# Shaping a nanobody against a PDZ domain-containing protein

A proline sits near the end of a lysine-rich loop in the target, a PDZ domain-containing protein from Desulfobulbaceae. That loop, the helix before it and the neighbouring strands form the site for a nanobody binder. All structures and binding effects here are computed predictions; none is a measurement.

Target sequence: MGLALQELTSELAKQFGYDKGQGILITQITPNSPADSVGIQAGQLIEEVNRVRVHSVADLKKAVKKGKNPNQLLLRIRAGEYSKYVVLRIEK

Starting nanobody: QVQLVESGGGLVQPGGSLRLSCAASGFTFSENVMSWVRQAPGEGFEWVSSITDEGEVHDGDSAKGRFTTSRDDAKNTLYLQMSNLQPEDTGVYYCATILVDESLILSASWGQGTQVTVSS

Folding the sequences together gives this model.
């Protein structure tokens, strides 16, 4: 997948210009990973997984577990002032 | 350490049946969606089916009416009962799951696969 994640604490939300609980902070992208290939960058947020709103890593774990198709995840990513939907395809 | 080990593949004639198993360890099996994915020679991966932690099954087009997916949480084992197999079902069958580990890495875990060959 190529994503390292972190809880968006009040301190981190302030540092990155986000609201508390706005999403899950992406801290690292593995080069040449699925995440890299779709243009996800460190410092962006995951706001939804599989159309389920996520506010914490616990929410994300639940949302990932409820996916129907294991070949991909549908993510809503906050990138700067705008959010976009991207699909991460899971290839072996 | 996460491990997924598939078994039960083999050579079968068209119209035949096979039962695949996937033994899981290193994560809380009962709390995770488990999936079957296959890859035919020279092709990409095709989703076969998924079963939720609550036992709800979702089938891909290839599985409808022919394959039955089940799980035994006490044995940490995922099953795929395949019937009326055809040559186009030939491929390597993998079990897979998506996990967030303790280091907060979002990843997919896959087994090594089991070969299914349907040939006359």
């Amino acid at each position: 997948m190529g994503l390292a994640l972190q809880e968006l604490t009040s301190e981190l939300a302030k540092q990155f210009g986000y609201d508390k609980g706005q999403g899950i902070l992406i801290t690292q992208i593995t080069p040449n990973s699925p995440a890299d290939s779709v243009g996800i960058q460190a410092g962006q947020l995951i706001e939804e997984v599989n159309r389920v709103r996520v506010h914490s890593v616990a929410d994300l774990k639940k949302a990932v577990k409820k996916g129907k198709n294991p070949n991909q995840l549908l993510l809503r990513i906050r990138a700067g002032e705008y959010s976009k939907y991207v699909v991460l395809r899971i290839e072996k | 350490q996460v491990q997924l080990v598939e078994s039960g593949g083999g050579l079968v004639q068209p119209g035949g049946s096979l039962r695949l198993s996937c033994a899981a360890s290193g994560f809380t099996f009962s709390e995770n969606v488990m999936s079957w994915v296959r890859q035919a020679p020279g092709e990409g991966f095709e989703w076969v089916s998924s079963i939720t932690d609550e036992g709800e099954v979702h089938d891909g087009d290839s599985a409808k009416g022919r394959f039955t997916t089940s799980r035994d949480d006490a044995k940490n084992t995922l099953y795929l009962q395949m019937s009326n197999l055809q040559p186009e079902d030939t491929g390597v069958y993998y079990c897979a799951t998506i996990l967030v580990d303790e280091s907060l890495i979002l990843s997919a875990s896959w087994g090594q696969g089991t070969q299914v060959t349907v040939s006359s």

Numbering is sequential along each chain, not by an antibody scheme. Every substitution is in the binder, and each mutant is compared with the working design, the best so far.

## V33R/L99R

Is V33R/L99R affinity-enhancing, affinity-reducing or neutral?

Result: Affinity-enhancing, as predicted.

In CDR1, Val33 merely rests against target Lys65. Arg33 keeps that contact and hydrogen-bonds to the backbone of target Val64, Gly67 and Lys68. Arginine suits the exposed carbonyls where a helix ends, and probably matters more than CDR3's Arg99, which only grazes target Val64. Both substitutions enter the working design.

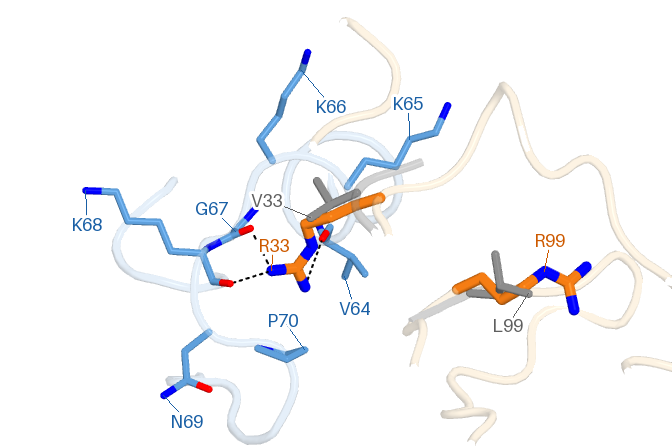
V33R/L99R beside target Val64 to Pro70, with old side chains gray, new ones orange and target residues blue. Dashes in these pictures mark polar contacts in a single prediction; the discussion ignores those that don't recur across predictions.

## T52Y/D53P

Does the T52Y/D53P mutant lose affinity for the target?

Result: Yes, predicted affinity drops.

In CDR2, Tyr52 reaches the backbone of target Lys66 and Gly67, where threonine had no steady contact. Pro53, however, gives up aspartate's salt bridges to target Lys65 and Lys66. The new hydrogen bonds may not repay that loss.

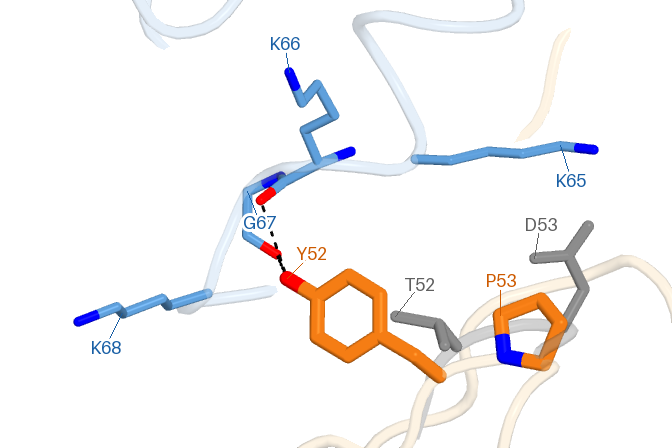
T52Y/D53P near target Lys65 to Lys68.

## V100W/L106F

Is binding worse or better with V100W/L106F?

Result: Much worse, in the model.

In CDR3, Val100 lies against target Leu60 and Lys61, while Leu106 nestles among target Met1, Leu3, Val64 and Leu73. The mutant has no reliable pose, perhaps because aromatic rings overfill these spaces.

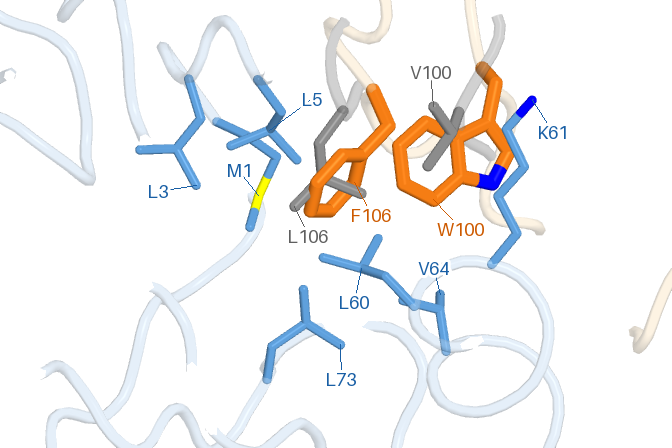
V100W/L106F near target Leu3, Leu60, Lys61 and Leu73.

## S50G/V100P

Does the nanobody bind better with S50G/V100P?

Result: No, it is predicted to bind worse.

Glycine removes the CDR2 hydroxyl that can hydrogen-bond to the backbone of target Lys68, and proline constrains CDR3 beside the target helix. The complex becomes uncertain, and either change could be responsible.

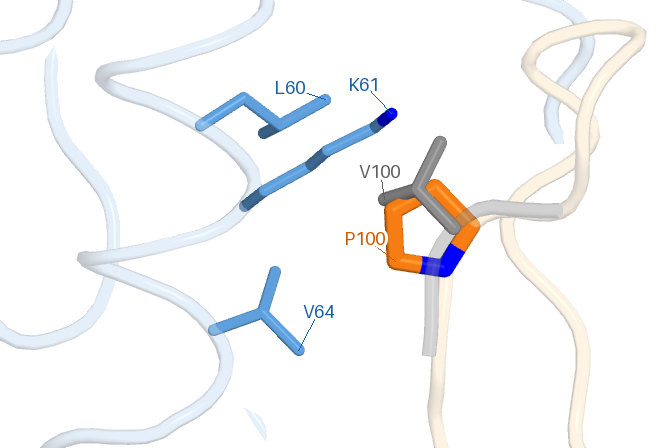
V100P near target Leu60, Lys61 and Val64.

## D53S/L106P

What's the verdict on D53S/L106P?

Result: Unfavourable, with much weaker predicted binding.

No dependable pose emerges. Serine lacks the charge of Asp53. Leu106 pairs backbone to backbone with target Leu3, and proline, having no amide hydrogen, would probably disrupt that pairing.

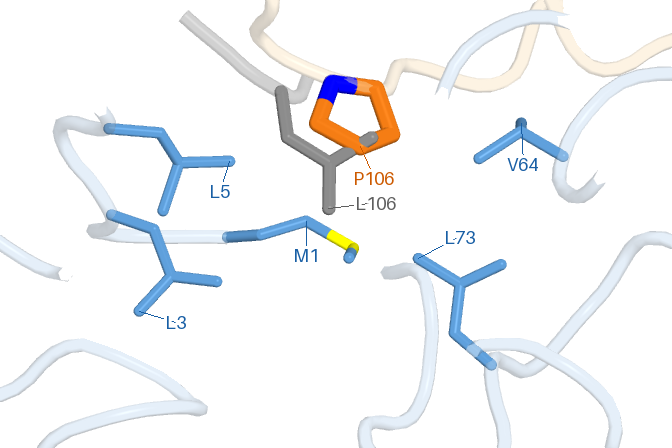
L106P near target Met1, Leu3, Val64 and Leu73.

## S107I

Does S107I weaken or strengthen the association?

Result: It greatly weakens the modelled association.

Ser107 in CDR3 only brushes target Met1, yet isoleucine leaves the binder without a convincing placement. The contacts don't explain this; the loop's own shape may be affected.

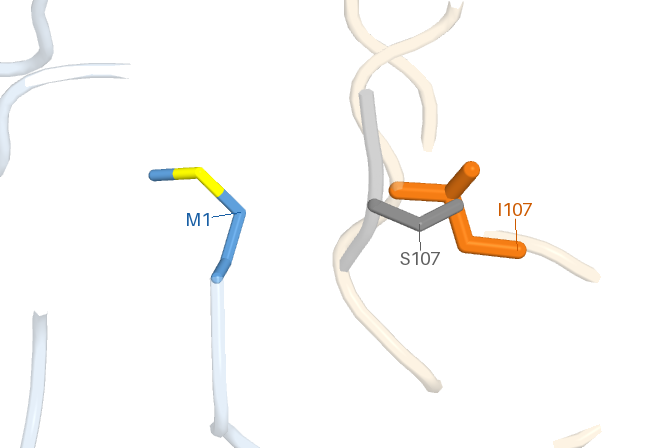
S107I beside target Met1.

## T52D/H58N

How would you categorise T52D/H58N?

Result: Predicted to be affinity-enhancing.

Asp52 forms a salt bridge with target Lys66, turning an idle position into a charge partner for the basic loop. Asn58, also in CDR2, lies against target Lys68 as histidine did. The bridge is the likelier cause, though it isn't tested alone. Both substitutions are kept.

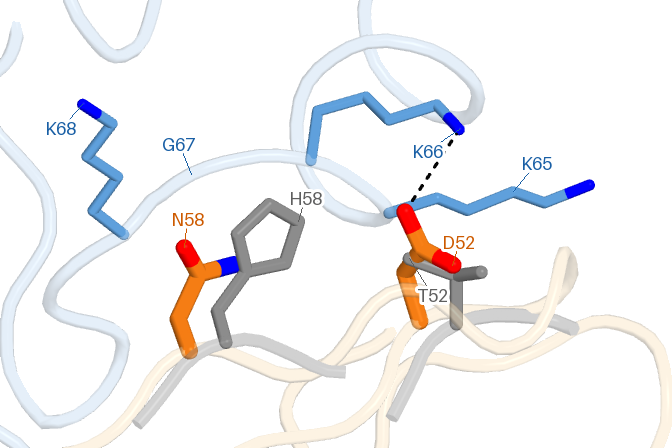
T52D/H58N near target Lys65 to Lys68.

## L104M/S107P

Does L104M/S107P cost affinity?

Result: Yes, a large loss is predicted.

Leu104 in CDR3 pairs with the backbone of target Leu5 and leans on that residue. With flexible methionine here and proline at 107, the pose is unresolved. Proline may distort the paired stretch, but the effects can't be separated.

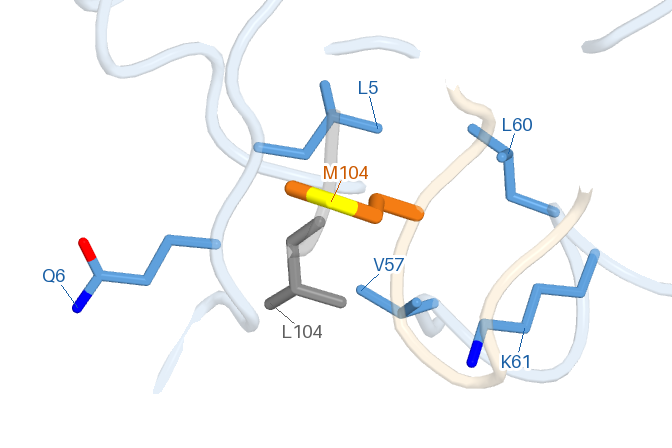
L104M, laid onto the earlier design's pose, near target Leu5 and Val57.

## I98L

Is binding worse or better with I98L?

Result: Better, by prediction.

Ile98 in CDR3 touches target Leu73 and Ile90. Leucine keeps both and also reaches target Met1 and Val64, although binder Leu106 loses some packing. Branching farther from the backbone appears to fit this hydrophobic patch better. Leu98 joins the working design.

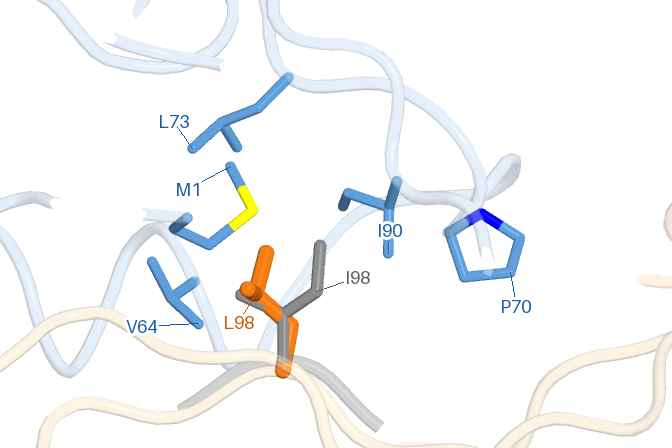
I98L among target Met1, Val64, Leu73 and Ile90.

## L98I/L104G

Does the nanobody bind better with L98I/L104G?

Result: No, far worse in the model.

Ile98 gains target Pro70 but loses Met1 and Leu73. Gly104 keeps the backbone bond to target Leu5, with no side chain to pack there. The reversal undoes a known predicted gain, and glycine probably adds to the cost.

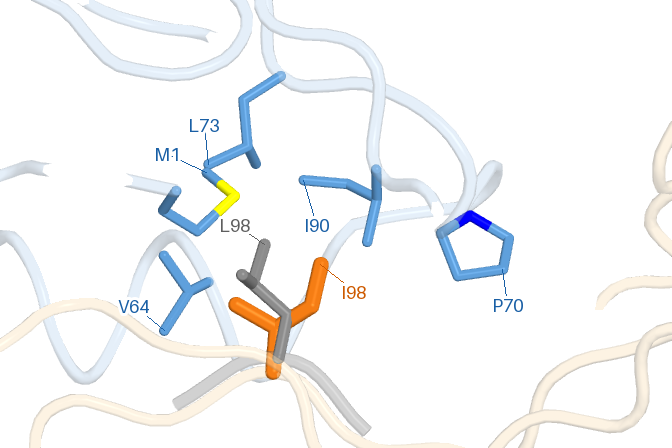
L98I among target Val64, Pro70, Leu73 and Ile90.

## S50R/E54I

What's the verdict on S50R/E54I?

Result: Strongly unfavourable for predicted binding.

Arg50 trades serine's backbone bond to target Lys68 for one to Gly67, while Ile54 in CDR2 loses glutamate's salt bridge to target Lys66. Binder Arg33 and Trp47 also lose backbone bonds. Adding positive charge while removing negative charge probably suits this basic loop poorly.

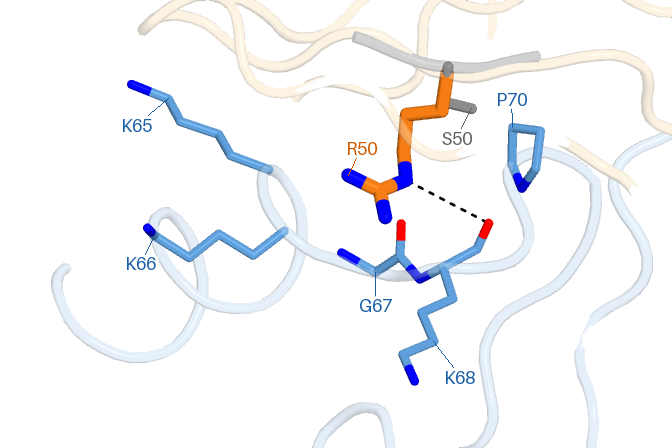
S50R near target Lys66, Gly67 and Lys68.

## D53P/A108V

Does D53P/A108V weaken or strengthen the association?

Result: It greatly strengthens the modelled association.

Pro53 exchanges a salt bridge to target Lys66 for packing on Lys65. In CDR3, Val108 settles against target Ile90, which alanine only skimmed. Binder Arg33 and Asn58 gain backbone bonds to the loop.

Pro53 fared poorly alongside Tyr52, but now Asp52 and Glu54 both pair with target Lys66, which may make Asp53 dispensable. Neither substitution is isolated, and both are carried forward.

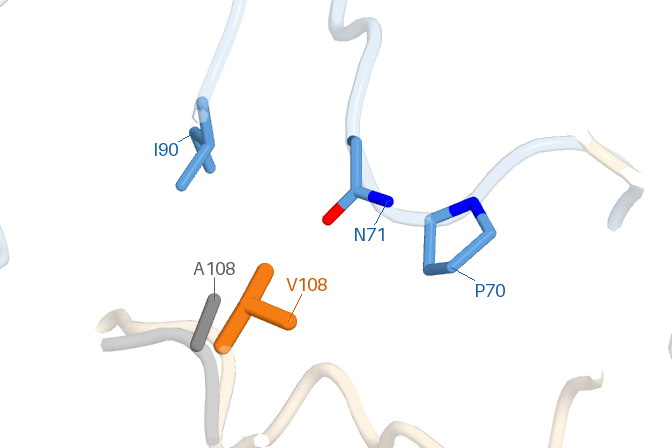
A108V near target Pro70, Asn71 and Ile90.

## D52T/L98I

Is D52T/L98I affinity-enhancing, affinity-reducing or neutral?

Result: Strongly affinity-reducing, as computed.

Thr52 loses the salt bridge to target Lys66. Ile98 picks up target Ile90 but leaves Val64 and Pro70, and binder Arg33 loosens its hold on the loop. The result fits the earlier gains at both positions.

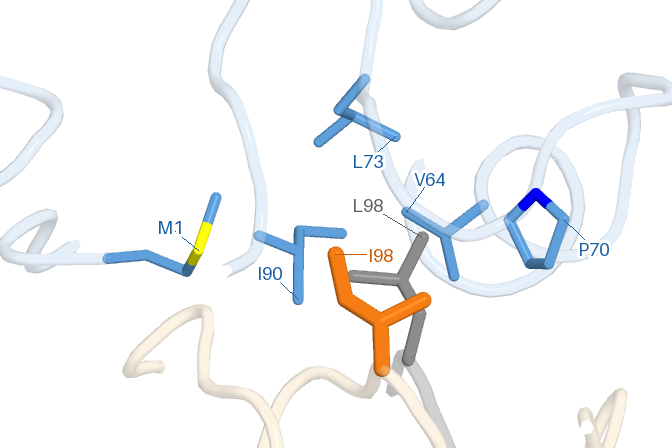
L98I near target Val64, Pro70, Leu73 and Ile90.

## S35E/V108Y

Does the S35E/V108Y mutant lose affinity?

Result: Yes, predicted affinity falls sharply.

Glu35 in CDR1 still touches target Pro70, and Tyr108 still touches target Ile90. Yet binder Arg33, Trp47 and Ser50 all lose their bonds to the backbone of target Lys68. The larger side chains may push the loop out of position.

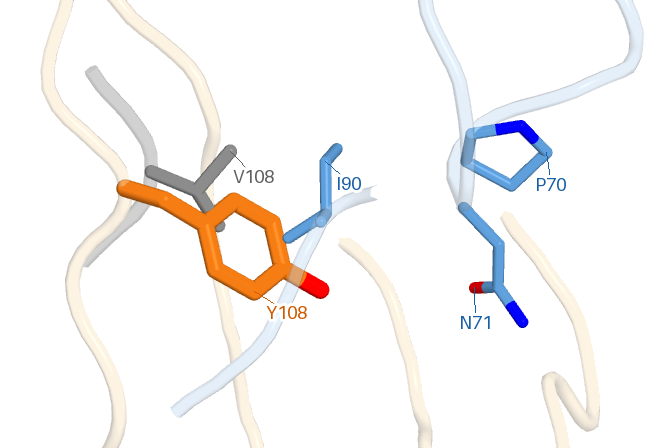
V108Y near target Pro70, Asn71 and Ile90.

## V100P

Is binding worse or better with V100P alone?

Result: Predicted to be much worse.

Valine rests on target Leu60 and Lys61; proline gives no trustworthy pose. The two are similar in size, so backbone restriction is the more plausible problem. It may also explain the S50G/V100P result.

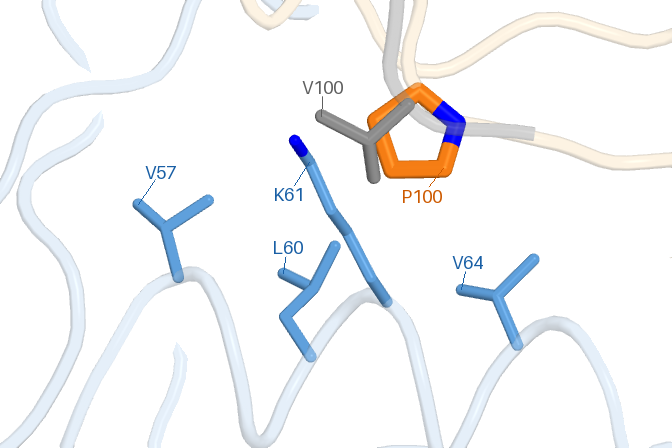
V100P near target Val57, Leu60, Lys61 and Val64.

## L106Y/V108A

Does the nanobody bind better with L106Y/V108A?

Result: No, predicted binding is far worse.

Tyrosine puts a polar-tipped ring where leucine meets target Leu3, and alanine shortens the side chain facing target Ile90. No credible pose remains, possibly through crowding at one site and poorer packing at the other.

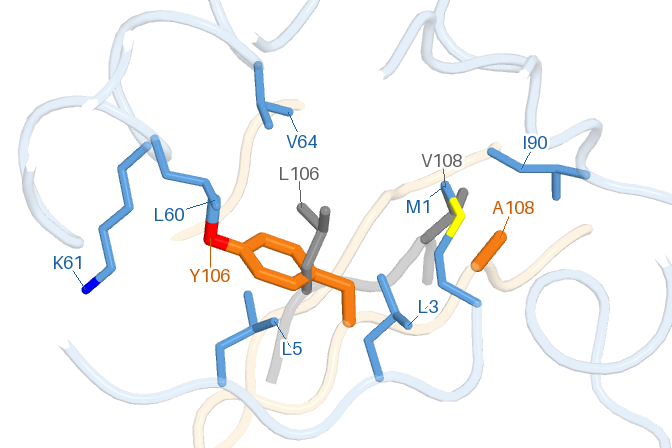
L106Y/V108A near target Met1, Leu3, Val64 and Ile90.

## S35T/P53G

What's the verdict on S35T/P53G?

Result: Unfavourable, with weaker modelled binding.

Thr35 keeps serine's contact with target Pro70, but Gly53 loses proline's packing on target Lys65. Binder Arg33 also loses its bond to target Lys68. A more flexible CDR2 may support the loop less well.

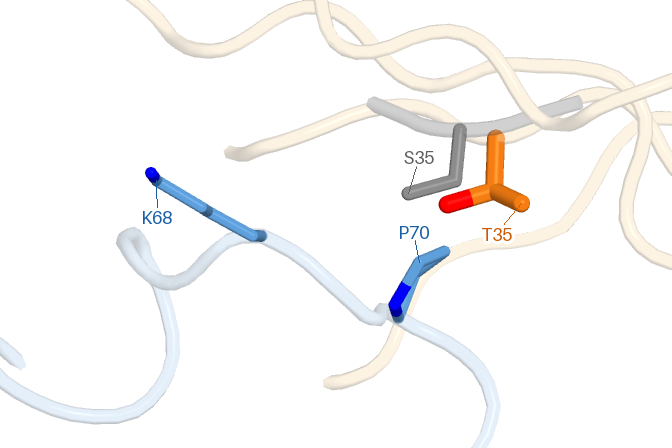
S35T near target Lys68 and Pro70.

## P53E/V108K

Does P53E/V108K weaken or strengthen the association?

Result: It is predicted to weaken it greatly.

Lys108 keeps contact with target Ile90 and adds hydrogen bonds to target Pro70's backbone and Asn71. Glu53 only grazes target Lys65, forming no salt bridge, and binder Arg33 slips from target Lys66 and Gly67. The new bonds may not offset that shift, or the cost of a charge beside hydrophobic residues.

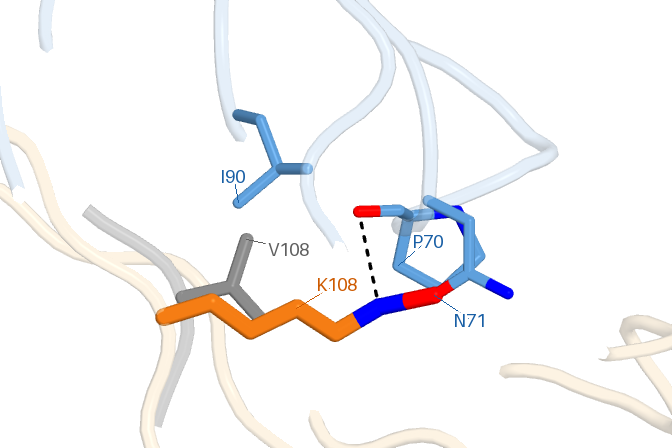
V108K near target Pro70, Asn71 and Ile90.

## R33D

How would you categorise R33D?

Result: Strongly affinity-reducing in the prediction.

Arg33 hydrogen-bonds to the backbone of target Val64, Lys66, Gly67 and Lys68. With aspartate, the model finds no reliable pose. An acid might seem right among lysines, but this position appears to face carbonyls, and aspartate is too short and cannot donate hydrogen bonds to them.

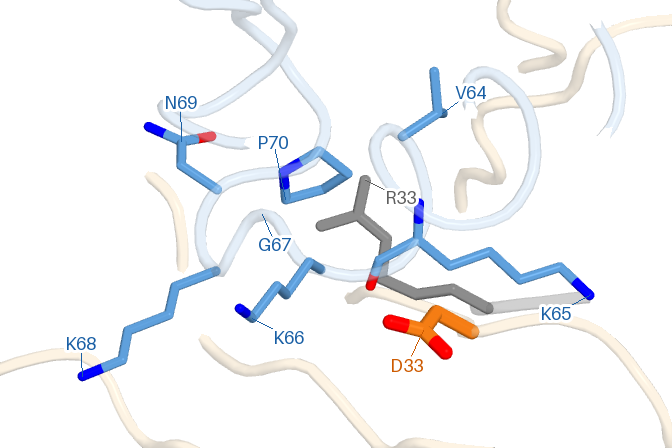
R33D beside target Val64 to Pro70.

## The final design

The best design overall is the D53P/A108V mutant, which carries V33R/T52D/D53P/H58N/I98L/L99R/A108V relative to the start. It is predicted to bind far better, with a confidently modelled interface.

Final nanobody: QVQLVESGGGLVQPGGSLRLSCAASGFTFSENRMSWVRQAPGEGFEWVSSIDPEGEVNDGDSAKGRFTTSRDDAKNTLYLQMSNLQPEDTGVYYCATLRVDESLILSVSWGQGTQVTVSS

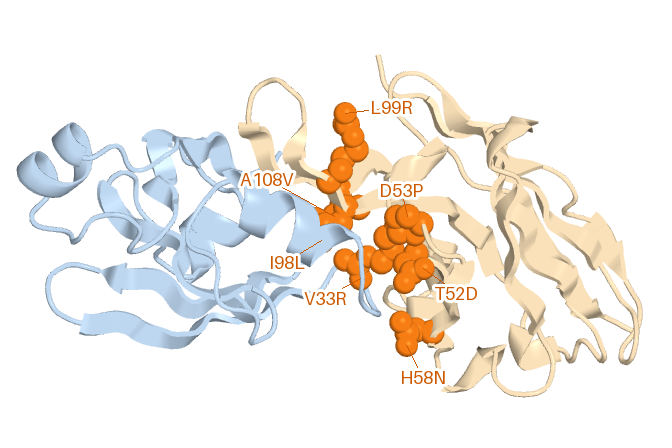
The final complex, with the target pale blue, the binder pale orange and side chains that differ from the start as orange spheres.

## What this target wants

Along the target's basic loop, the predictions favour a long hydrogen-bond donor, Arg33, for the backbone, and acids, Asp52 and Glu54, for target Lys66. In that setting they favour Pro53 against target Lys65, small serines at 35 and 50, and Asn58 beside target Lys68.

In CDR3 they favour medium-sized aliphatic side chains: Leu98 on the patch around target Val64 and Leu73, Val100 on the helix, and Val108 on target Ile90. Leu104 and Leu106 pair with the target strand at Leu5 and Leu3. Framework residues, never varied here, complete the interface, with Trp47 on the loop and Phe45, Tyr94 and Trp110 around target Lys92.

Single substitutions argue against aspartate at 33, proline at 100 and isoleucine at 107, and prefer leucine to isoleucine at 98. Paired substitutions suggest, less firmly, avoiding aromatics at 100, 106 and 108, proline at 106 or 107, glycine at 104, lysine at 108, and the loss of the acids at 52 and 54.